# Substitutions in a minibinder against a winged helix-turn-helix regulator

A proline at the start of a helix marks one edge of a leucine-rich site on the target, a winged helix-turn-helix transcriptional regulator from Micrococcales. The binder has 74 residues and three helices. All structures and binding effects here are computed, and none is measured.

Target: MLTIASRLDVMNRLGRALADPTRSRIILTLLDHPAYPAELARDLDLTRPNVSNHLACLRDCGIVVSEPEGRRTRYDIADSHLAQALTALVDATLAVDEDAPCIDPACSLPGCDAAGEGA

Starting binder: SDLIAEILAPMSNEDKRIFLNGMITFTQAYLDELEAEERAGGDSEGERRRRRRRMRRARLLLRYFRRLYREASS

Structure prediction before any mutation:
């Protein structure tokens, strides 16, 4: 059903979809709850056409789905496994490497030195 | 190894860069949101503790993704 090439294509499309800060903010909102375009525009301080263009892109990429709801259209993350993966990322349940030291000299933020690692 | 390394293993360097740029942008948007909440304040100590833990993890994840991006770019 899904080949390696098909799975790589999905990952590539996801990367492109997320590589826009506005689309990322829309996705973060949809991870929290389904939403309407007017609601997204208001809450994110975006124009309605801008939101509609981003939602169309996300739908064409298979990231979100839409469902008519009376006079409005409700958007949600298309796949529960995708939603779970993105949620795990934002909830910091996906530990990258808890033992990795901070080797980036440009990173001076509090979490960078792993001060919470000391017991 | 970790899940990210397994996802990236079959990818060309070009595909890795596309995916990682998306991950970096998304994680940065999340961190920006958390930082704005931290500046706003007005929430419970428990909420602040959870947010700071998430901020720490997001920064570690950004550092990790940026390293992988550089490796895929060299």
């Amino acid at each position: 059903m899904l080949t390696i090439a098909s799975r790589l294509d999905v990952m590539n499309r996801l990367g492109r979809a997320l590589a826009d800060p506005t689309r990322s903010r829309i996705i973060l909102t949809l991870l929290d709850h389904p939403a309407y375009p007017a609601e997204l525009a208001r809450d994110l301080d975006l124009t309605r056409p801008n939101v509609s263009n981003h939602l169309a892109c996300l739908r064409d990429c298979g990231i979100v789905v839409s469902e008519p709801e009376g006079r409005r259209t409700r958007y949600d993350i298309a796949d529960s496994h995708l939603a779970q993966a993105l949620t795990a990322l934002v909830d910091a349940t996906l530990a990258v490497d808890e033992d990795a030291p901070c080797i980036d000299p440009a990173c001076s933020l509090p979490g960078c030195d792993a001060a919470g690692e000391g017991a | 190894s970790d899940l990210i390394a397994e996802i990236l293993a079959p990818m060309s360097n070009e595909d890795k860069r596309i995916f990682l740029n998306g991950m970096i942008t998304f994680t940065q948007a999340y961190l920006d949101e958390l930082e704005a909440e931290e500046r706003a304040g007005g929430d419970s100590e428990g909420e602040r503790r959870r947010r700071r833990r998430r901020m720490r993890r997001a920064r570690l994840l950004l550092r990790y993704f940026r390293r992988l991006y550089r490796e895929a770019s060299s």

Each design modifies the working design, the best one so far.

## E33A/R56H

Binder Glu33 (helix 2) grazes target Leu28, and binder Arg56 (helix 3) grazes target Ala114. How does binding shift, if at all?

Prediction: It doesn't shift appreciably, so neither substitution is kept. Neither new residue makes steady contact. The pose moves and binder Arg57 loses its salt bridge to target Glu98, apparently at little cost.

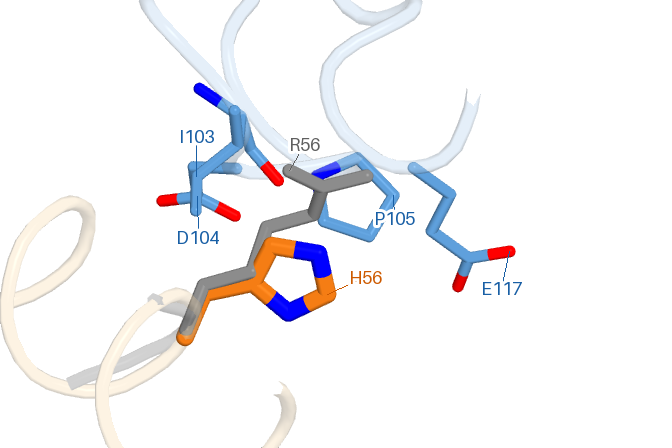
R56H near target Ile103, Asp104, Pro105 and Glu117, with the old side chain gray, the new orange and target residues blue. Here and below, any dashes link polar atoms that lie close in one sampled model; the discussion ignores those that don't recur across predictions.

## S12D/Y64R

Binder Ser12 (loop) and Tyr64 (helix 3) have no steady target contact. Does the variant gain or lose affinity?

Prediction: Neither; affinity is about conserved, and the working design stands. The new charges find no lasting partners.

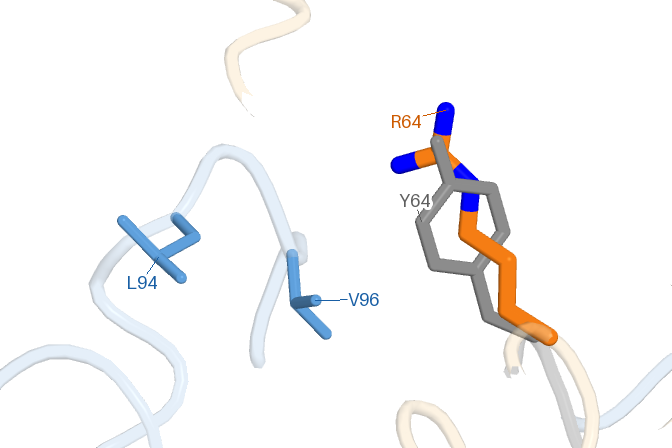
Y64R near target Leu94 and Val96.

## L3F/D15L

Binder Leu3 (helix 1) brushes target Leu94, while binder Asp15 (helix 2) hydrogen-bonds to target Asn12. Does the binder become less sticky?

Prediction: No, stickier, and both substitutions carry forward. Phe3 makes no steady contact, but Leu15 packs against target Leu8 and Asn12. Nonpolar packing may be worth more here than the hydrogen bond, though this pair cannot prove it.

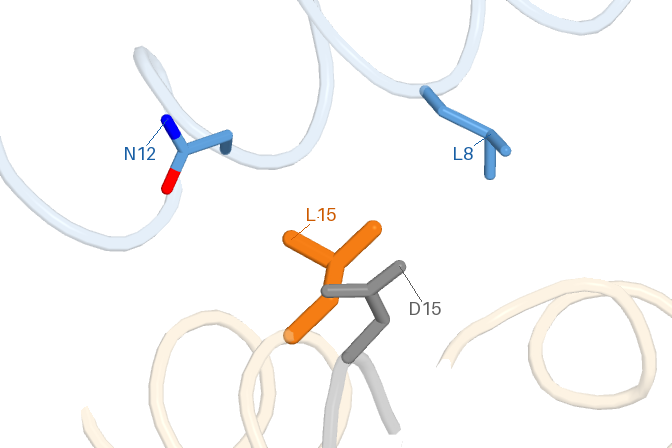
D15L beside target Leu8 and Asn12.

## P10E

Binder Pro10, in the first loop, rests against target Leu8. Is glutamate an improvement or a regression?

Prediction: Neither; it performs on par, and proline stays. Glu10 only skims target Ile4 and Leu8, suggesting that proline's packing matters little.

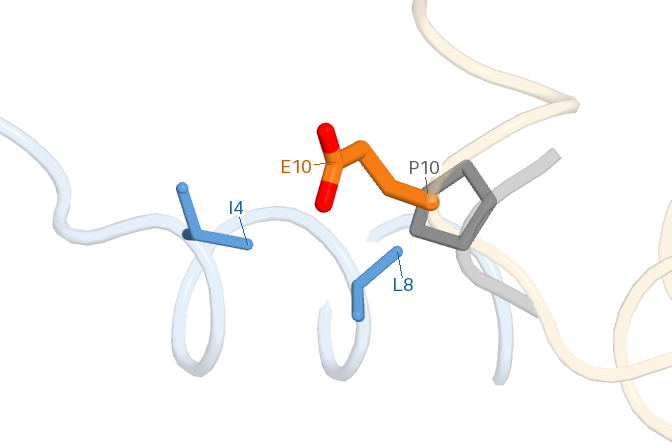
P10E beside target Ile4 and Leu8.

## E33K/A40R

In binder helix 2, Glu33 grazes target Leu28 and Ala40 has no steady contact. Which way does binding shift, if any?

Prediction: Upward, and both are kept. Lys33 lightly touches target Asp32, while Arg40 finds no partner. A positive charge plausibly suits that acidic neighbor, although neither substitution is isolated.

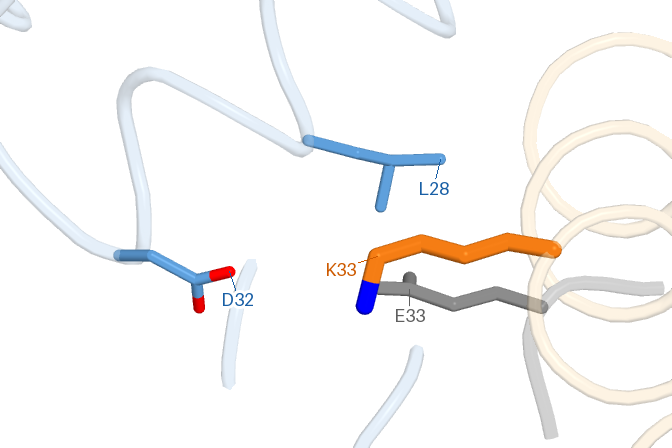
E33K near target Leu28 and Asp32.

## I18L

Binder Ile18 (helix 2) lies against target Gly15 and Arg16. Does its isomer gain or lose affinity?

Prediction: It loses a great deal, so isoleucine stays. Leu18 keeps those neighbors and adds target Asn12, but the pose shifts. Leucine branches farther from the backbone, which may fit this surface poorly; the contacts alone don't explain the loss.

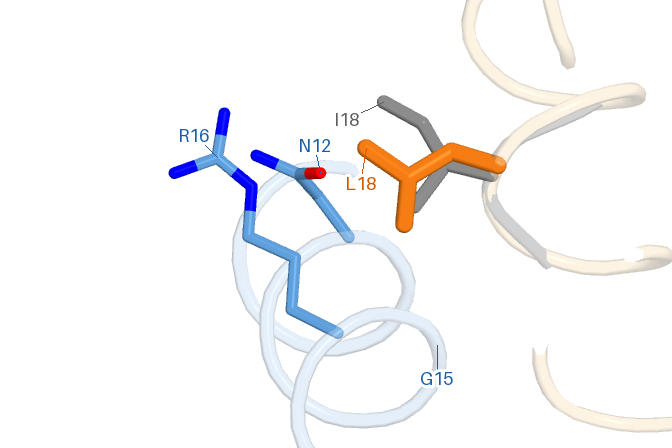
I18L against target Asn12, Gly15 and Arg16.

## M23L/R70L

Binder Met23 (helix 2) packs against target Leu89, and binder Arg70 (helix 3) has no steady contact. Is the variant less sticky?

Prediction: No, it is stickier, and becomes the working design. Leu23 only brushes target Leu18 and Leu89, and Leu70 has no lasting partner, so the contacts leave the gain unexplained.

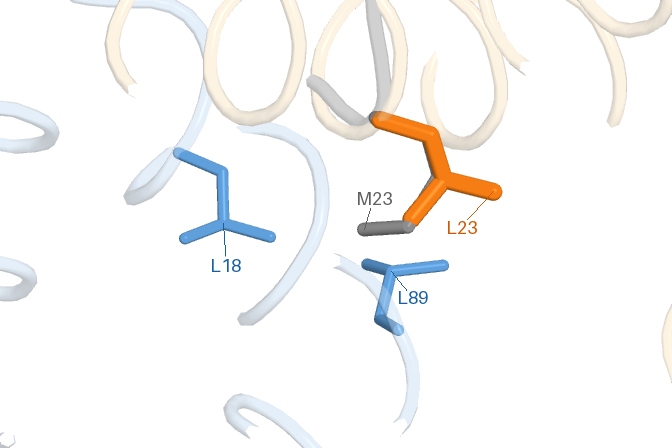
M23L near target Leu18 and Leu89.

## L15D/A29I

In binder helix 2, Leu15 covers target Leu8 and Asn12, and Ala29 meets target Ser24. Is this an improvement or a regression?

Prediction: A large regression, and it is discarded. Asp15 regains its hydrogen bond to target Asn12 but gives up Leu8. Ile29 reaches target Pro21, Ser24, Arg25 and Leu28, while binder Thr25 loses target Asp20. Lost packing, crowding or both could be responsible.

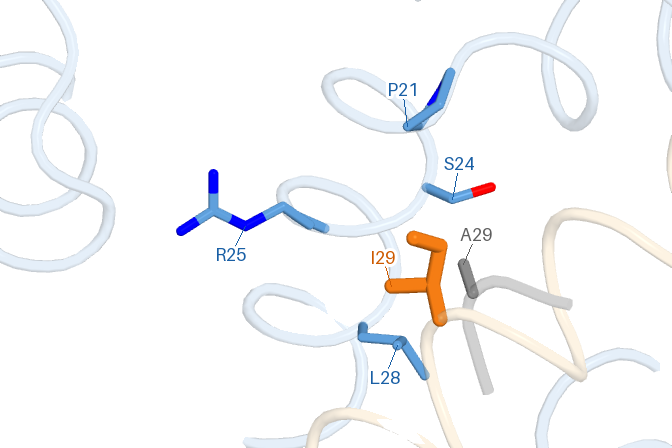
A29I among target Pro21, Ser24, Arg25 and Leu28.

## P10D/F26P

Binder Pro10 now just touches target Leu8. Binder Phe26 (helix 2) nestles among target Leu18, Ser24, Ile27, Leu28, Leu86, Leu89 and Val90. How does binding respond?

Prediction: It shifts far downward, and the pair is dropped. No reliable pose emerges. Since position 10 tolerates glutamate, suspicion falls on Pro26, which removes the ring from a greasy pocket and probably disrupts the helix.

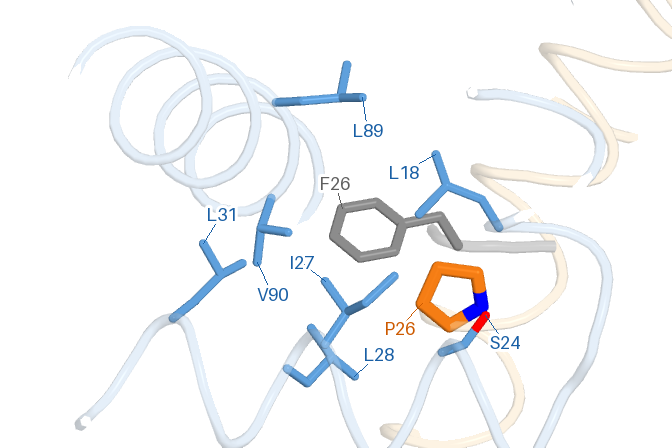
F26P at the pocket around target Leu18, Ile27, Leu28, Leu89 and Val90.

## L15A

Binder Leu15 sits against target Leu8 and Asn12. Does shortening it gain or lose affinity?

Prediction: It loses affinity, so leucine remains. Ala15 scarcely reaches target Asn12 and misses Leu8. This lone substitution suggests that leucine's nonpolar bulk itself contributes.

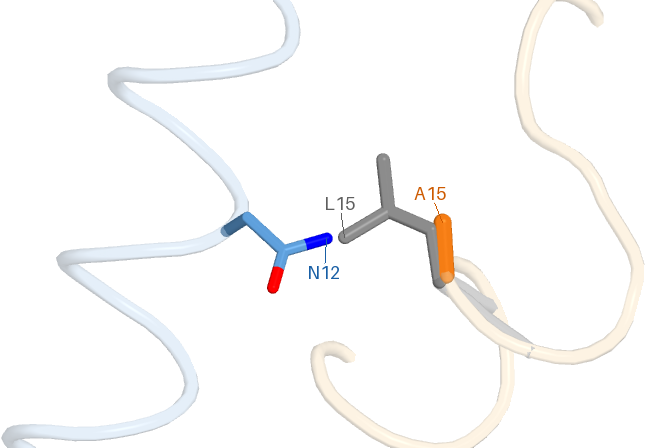
L15A near target Asn12.

## R49M

Binder Arg49 (helix 3) has no steady target contact. Does methionine make the binder less sticky?

Prediction: No, about equally sticky, and arginine stays. Met49 is also away from the target, which probably explains the indifference.

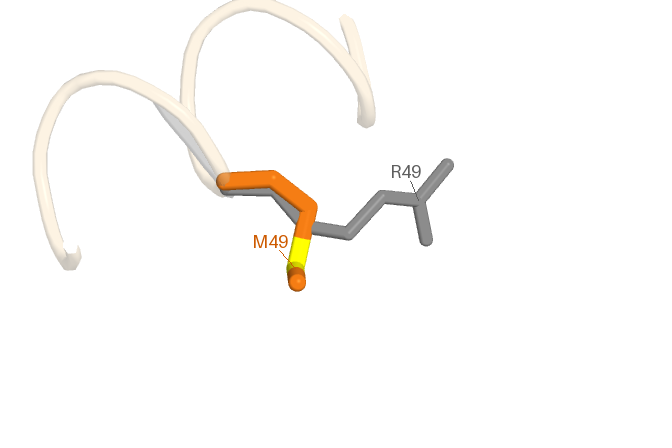
R49M, with no target residue close enough to draw.

## R57L/R63P

In binder helix 3, Arg57 hydrogen-bonds to the backbone of target Asp91 and lies against Ala92 and Glu98. Binder Arg63 rests on target Leu109 and Pro110. Is the variant an improvement or a regression?

Prediction: A regression, so both arginines stay. The pose moves, Leu57 settles against target Val96, and Pro63 loses touch. Either the missing arginine contacts or a proline-distorted helix could explain it.

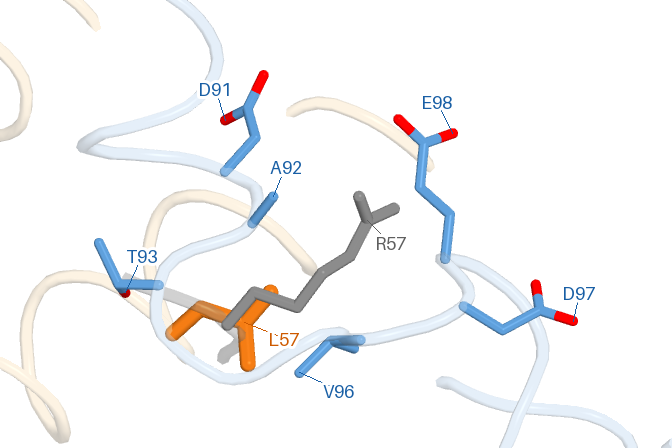
R57L near target Asp91, Ala92, Val96 and Glu98.

## G22F/F26I

In binder helix 2, Gly22 skims target Gly15, Leu18 and Ala19, while Phe26 occupies the hydrophobic pocket. How does binding shift, if at all?

Prediction: Sharply downward, and both are rejected. The complex has no dependable pose. Phe22 probably lacks room where the helices approach closely, and Ile26 may underfill the pocket; their effects cannot be separated.

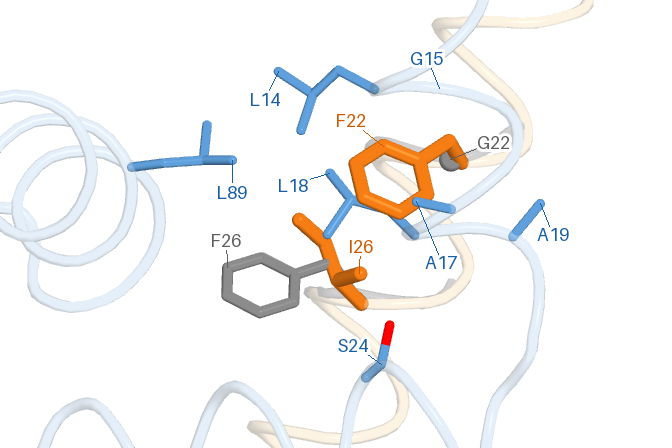
G22F/F26I laid onto the earlier pose, near target Gly15, Leu18, Ala19 and Leu89.

## R54K/R59H

In binder helix 3, Arg54 forms a salt bridge with target Asp91, and Arg59 has no steady contact. Is affinity gained or lost?

Prediction: Neither; it is roughly conserved, and the working design stands. Lys54 drops the bridge, while His59 meets target Leu109 and binder Phe19 adds target Leu14. The bridge may be dispensable, or the new contacts may compensate.

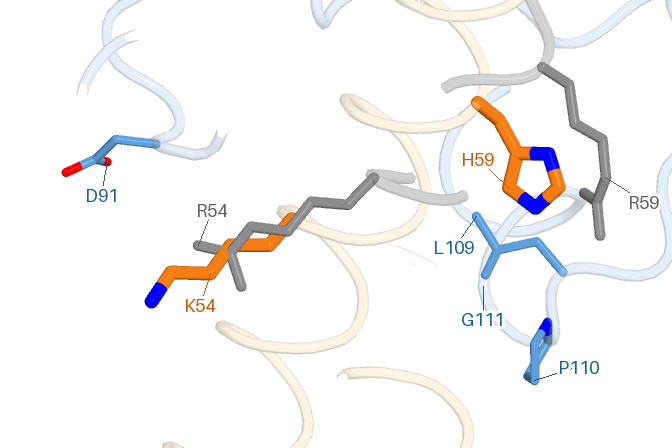
R54K/R59H near target Asp91, Leu109, Pro110 and Gly111.

## F65Y

Binder Phe65 (helix 3) packs against target Leu89. Does adding a hydroxyl make the binder less sticky?

Prediction: No, stickier, and tyrosine is adopted. Tyr65 hydrogen-bonds to the backbone of target Leu89, and binder Leu61 now packs against target Val90. The hydroxyl likely satisfies a backbone polar group at the edge of the hydrophobic patch.

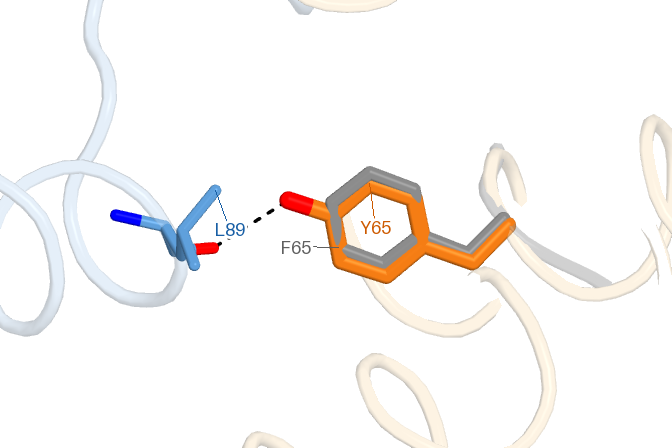
F65Y beside target Leu89.

## L15A/T25A

Binder Leu15 contacts target Leu8 and Asn12, and binder Thr25 (helix 2) fits against target Leu18, Ala19, Asp20 and Pro21. Is trimming both an improvement or a regression?

Prediction: A large regression, and neither is kept. Ala15 only grazes target Asn12, and Ala25 retains only target Ala19. L15A alone costs less in an earlier working design, suggesting that threonine's fit matters too.

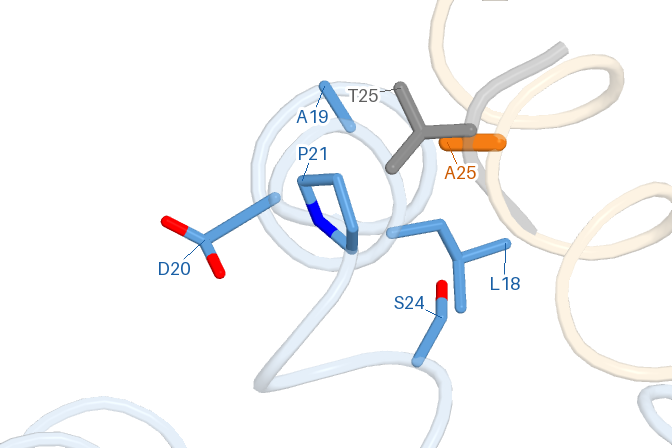
T25A against target Leu18, Ala19, Asp20 and Pro21.

## F19Y/T25M

Binder Phe19 (helix 2) leans on target Met11, and binder Thr25 spans target Leu18 through Pro21. Which way does binding move, if any?

Prediction: Far downward, so the pair is dropped. Tyr19 still meets target Met11, but Met25 loses target Leu18 and Asp20. With both shorter and longer replacements losing those contacts, threonine's compact branch seems suited here, though the hydroxyl of Tyr19 may also cost something.

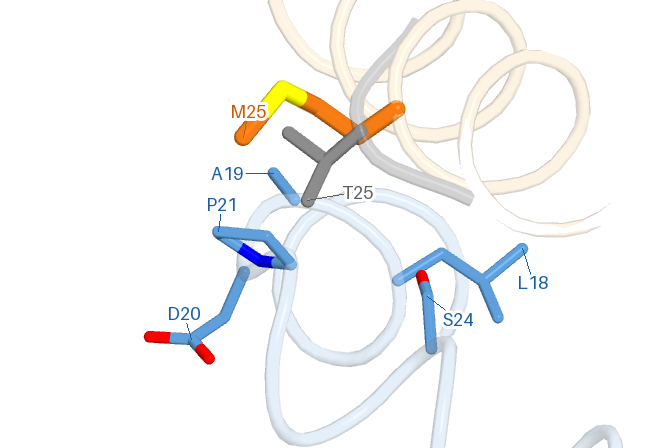
T25M against target Leu18, Ala19, Asp20 and Pro21.

## K33L/Y65F

Binder Lys33 now forms a salt bridge with target Asp32, and binder Tyr65 bonds to the backbone of target Leu89. Does the variant gain or lose affinity?

Prediction: It loses affinity and is set aside. Leu33 has no steady partner, Phe65 merely packs against target Leu89, and binder Leu61 loses target Val90. This agrees with the modelled benefit of F65Y, but leaves the salt bridge's share uncertain.

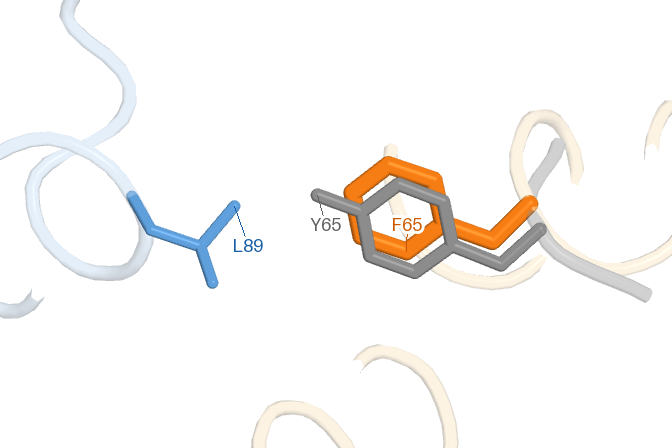
Y65F beside target Leu89.

## F19L/L62V

Binder Phe19 rests on target Met11, while binder Leu62 (helix 3) has no steady contact. Does the binder become less sticky?

Prediction: Yes, less sticky, so neither is kept. Leu19 only brushes target Met11 and Gly15, and Val62 has no lasting partner. The ring probably covers the methionine better, although Val62 could also unsettle the binder's helix.

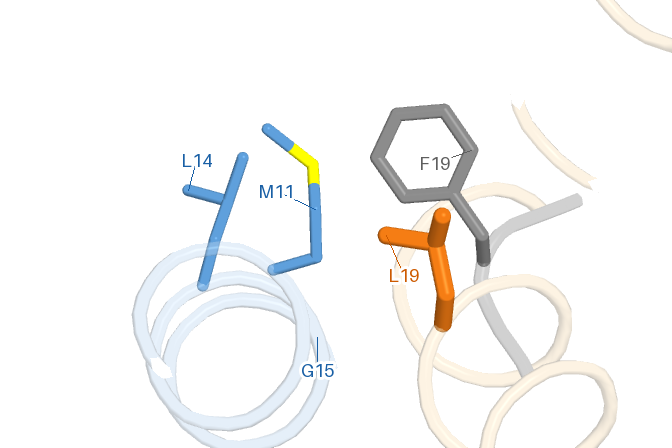
F19L near target Met11, Leu14 and Gly15.

## What the predictions favor

The best design carries L3F/D15L/M23L/E33K/A40R/F65Y/R70L. It is predicted to bind far better than the start, with a confidently modelled interface.

Final binder: SDFIAEILAPMSNELKRIFLNGLITFTQAYLDKLEAEERRGGDSEGERRRRRRRMRRARLLLRYYRRLYLEASS

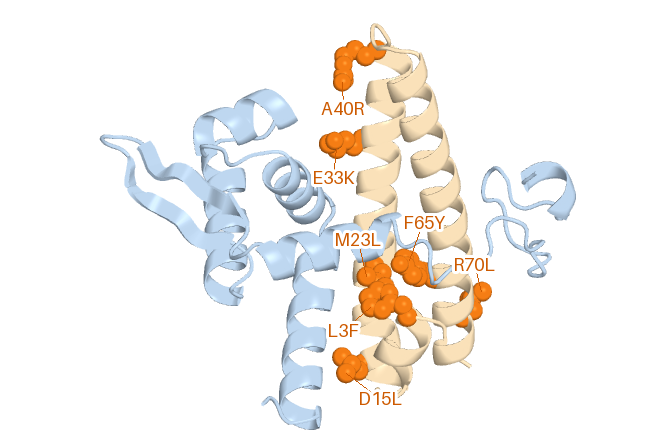
The final complex, with the target pale blue, the binder pale orange and substituted side chains as orange spheres.

The predictions favor an interface carried by binder helix 2. Its Phe26 fills the pocket around target Leu18, Ile27, Leu28, Leu86 and Val90, with binder Tyr30 alongside. Binder position 15 wants nonpolar bulk against target Leu8, and position 18 prefers isoleucine to leucine against target Arg16. Paired substitutions suggest, less firmly, phenylalanine at binder position 19 over target Met11 and threonine at 25 beside target Pro21.

At the rim, the models favor binder Tyr65 bonding to the backbone of target Leu89. More tentatively, they favor binder Lys33 facing target Asp32, and binder Arg57 facing target Asp91 and Glu98.

They suggest avoiding prolines within the contacting helices, bulk at binder positions 22 and 29, and any loss of the ring at 26, though each of these appears only alongside another substitution.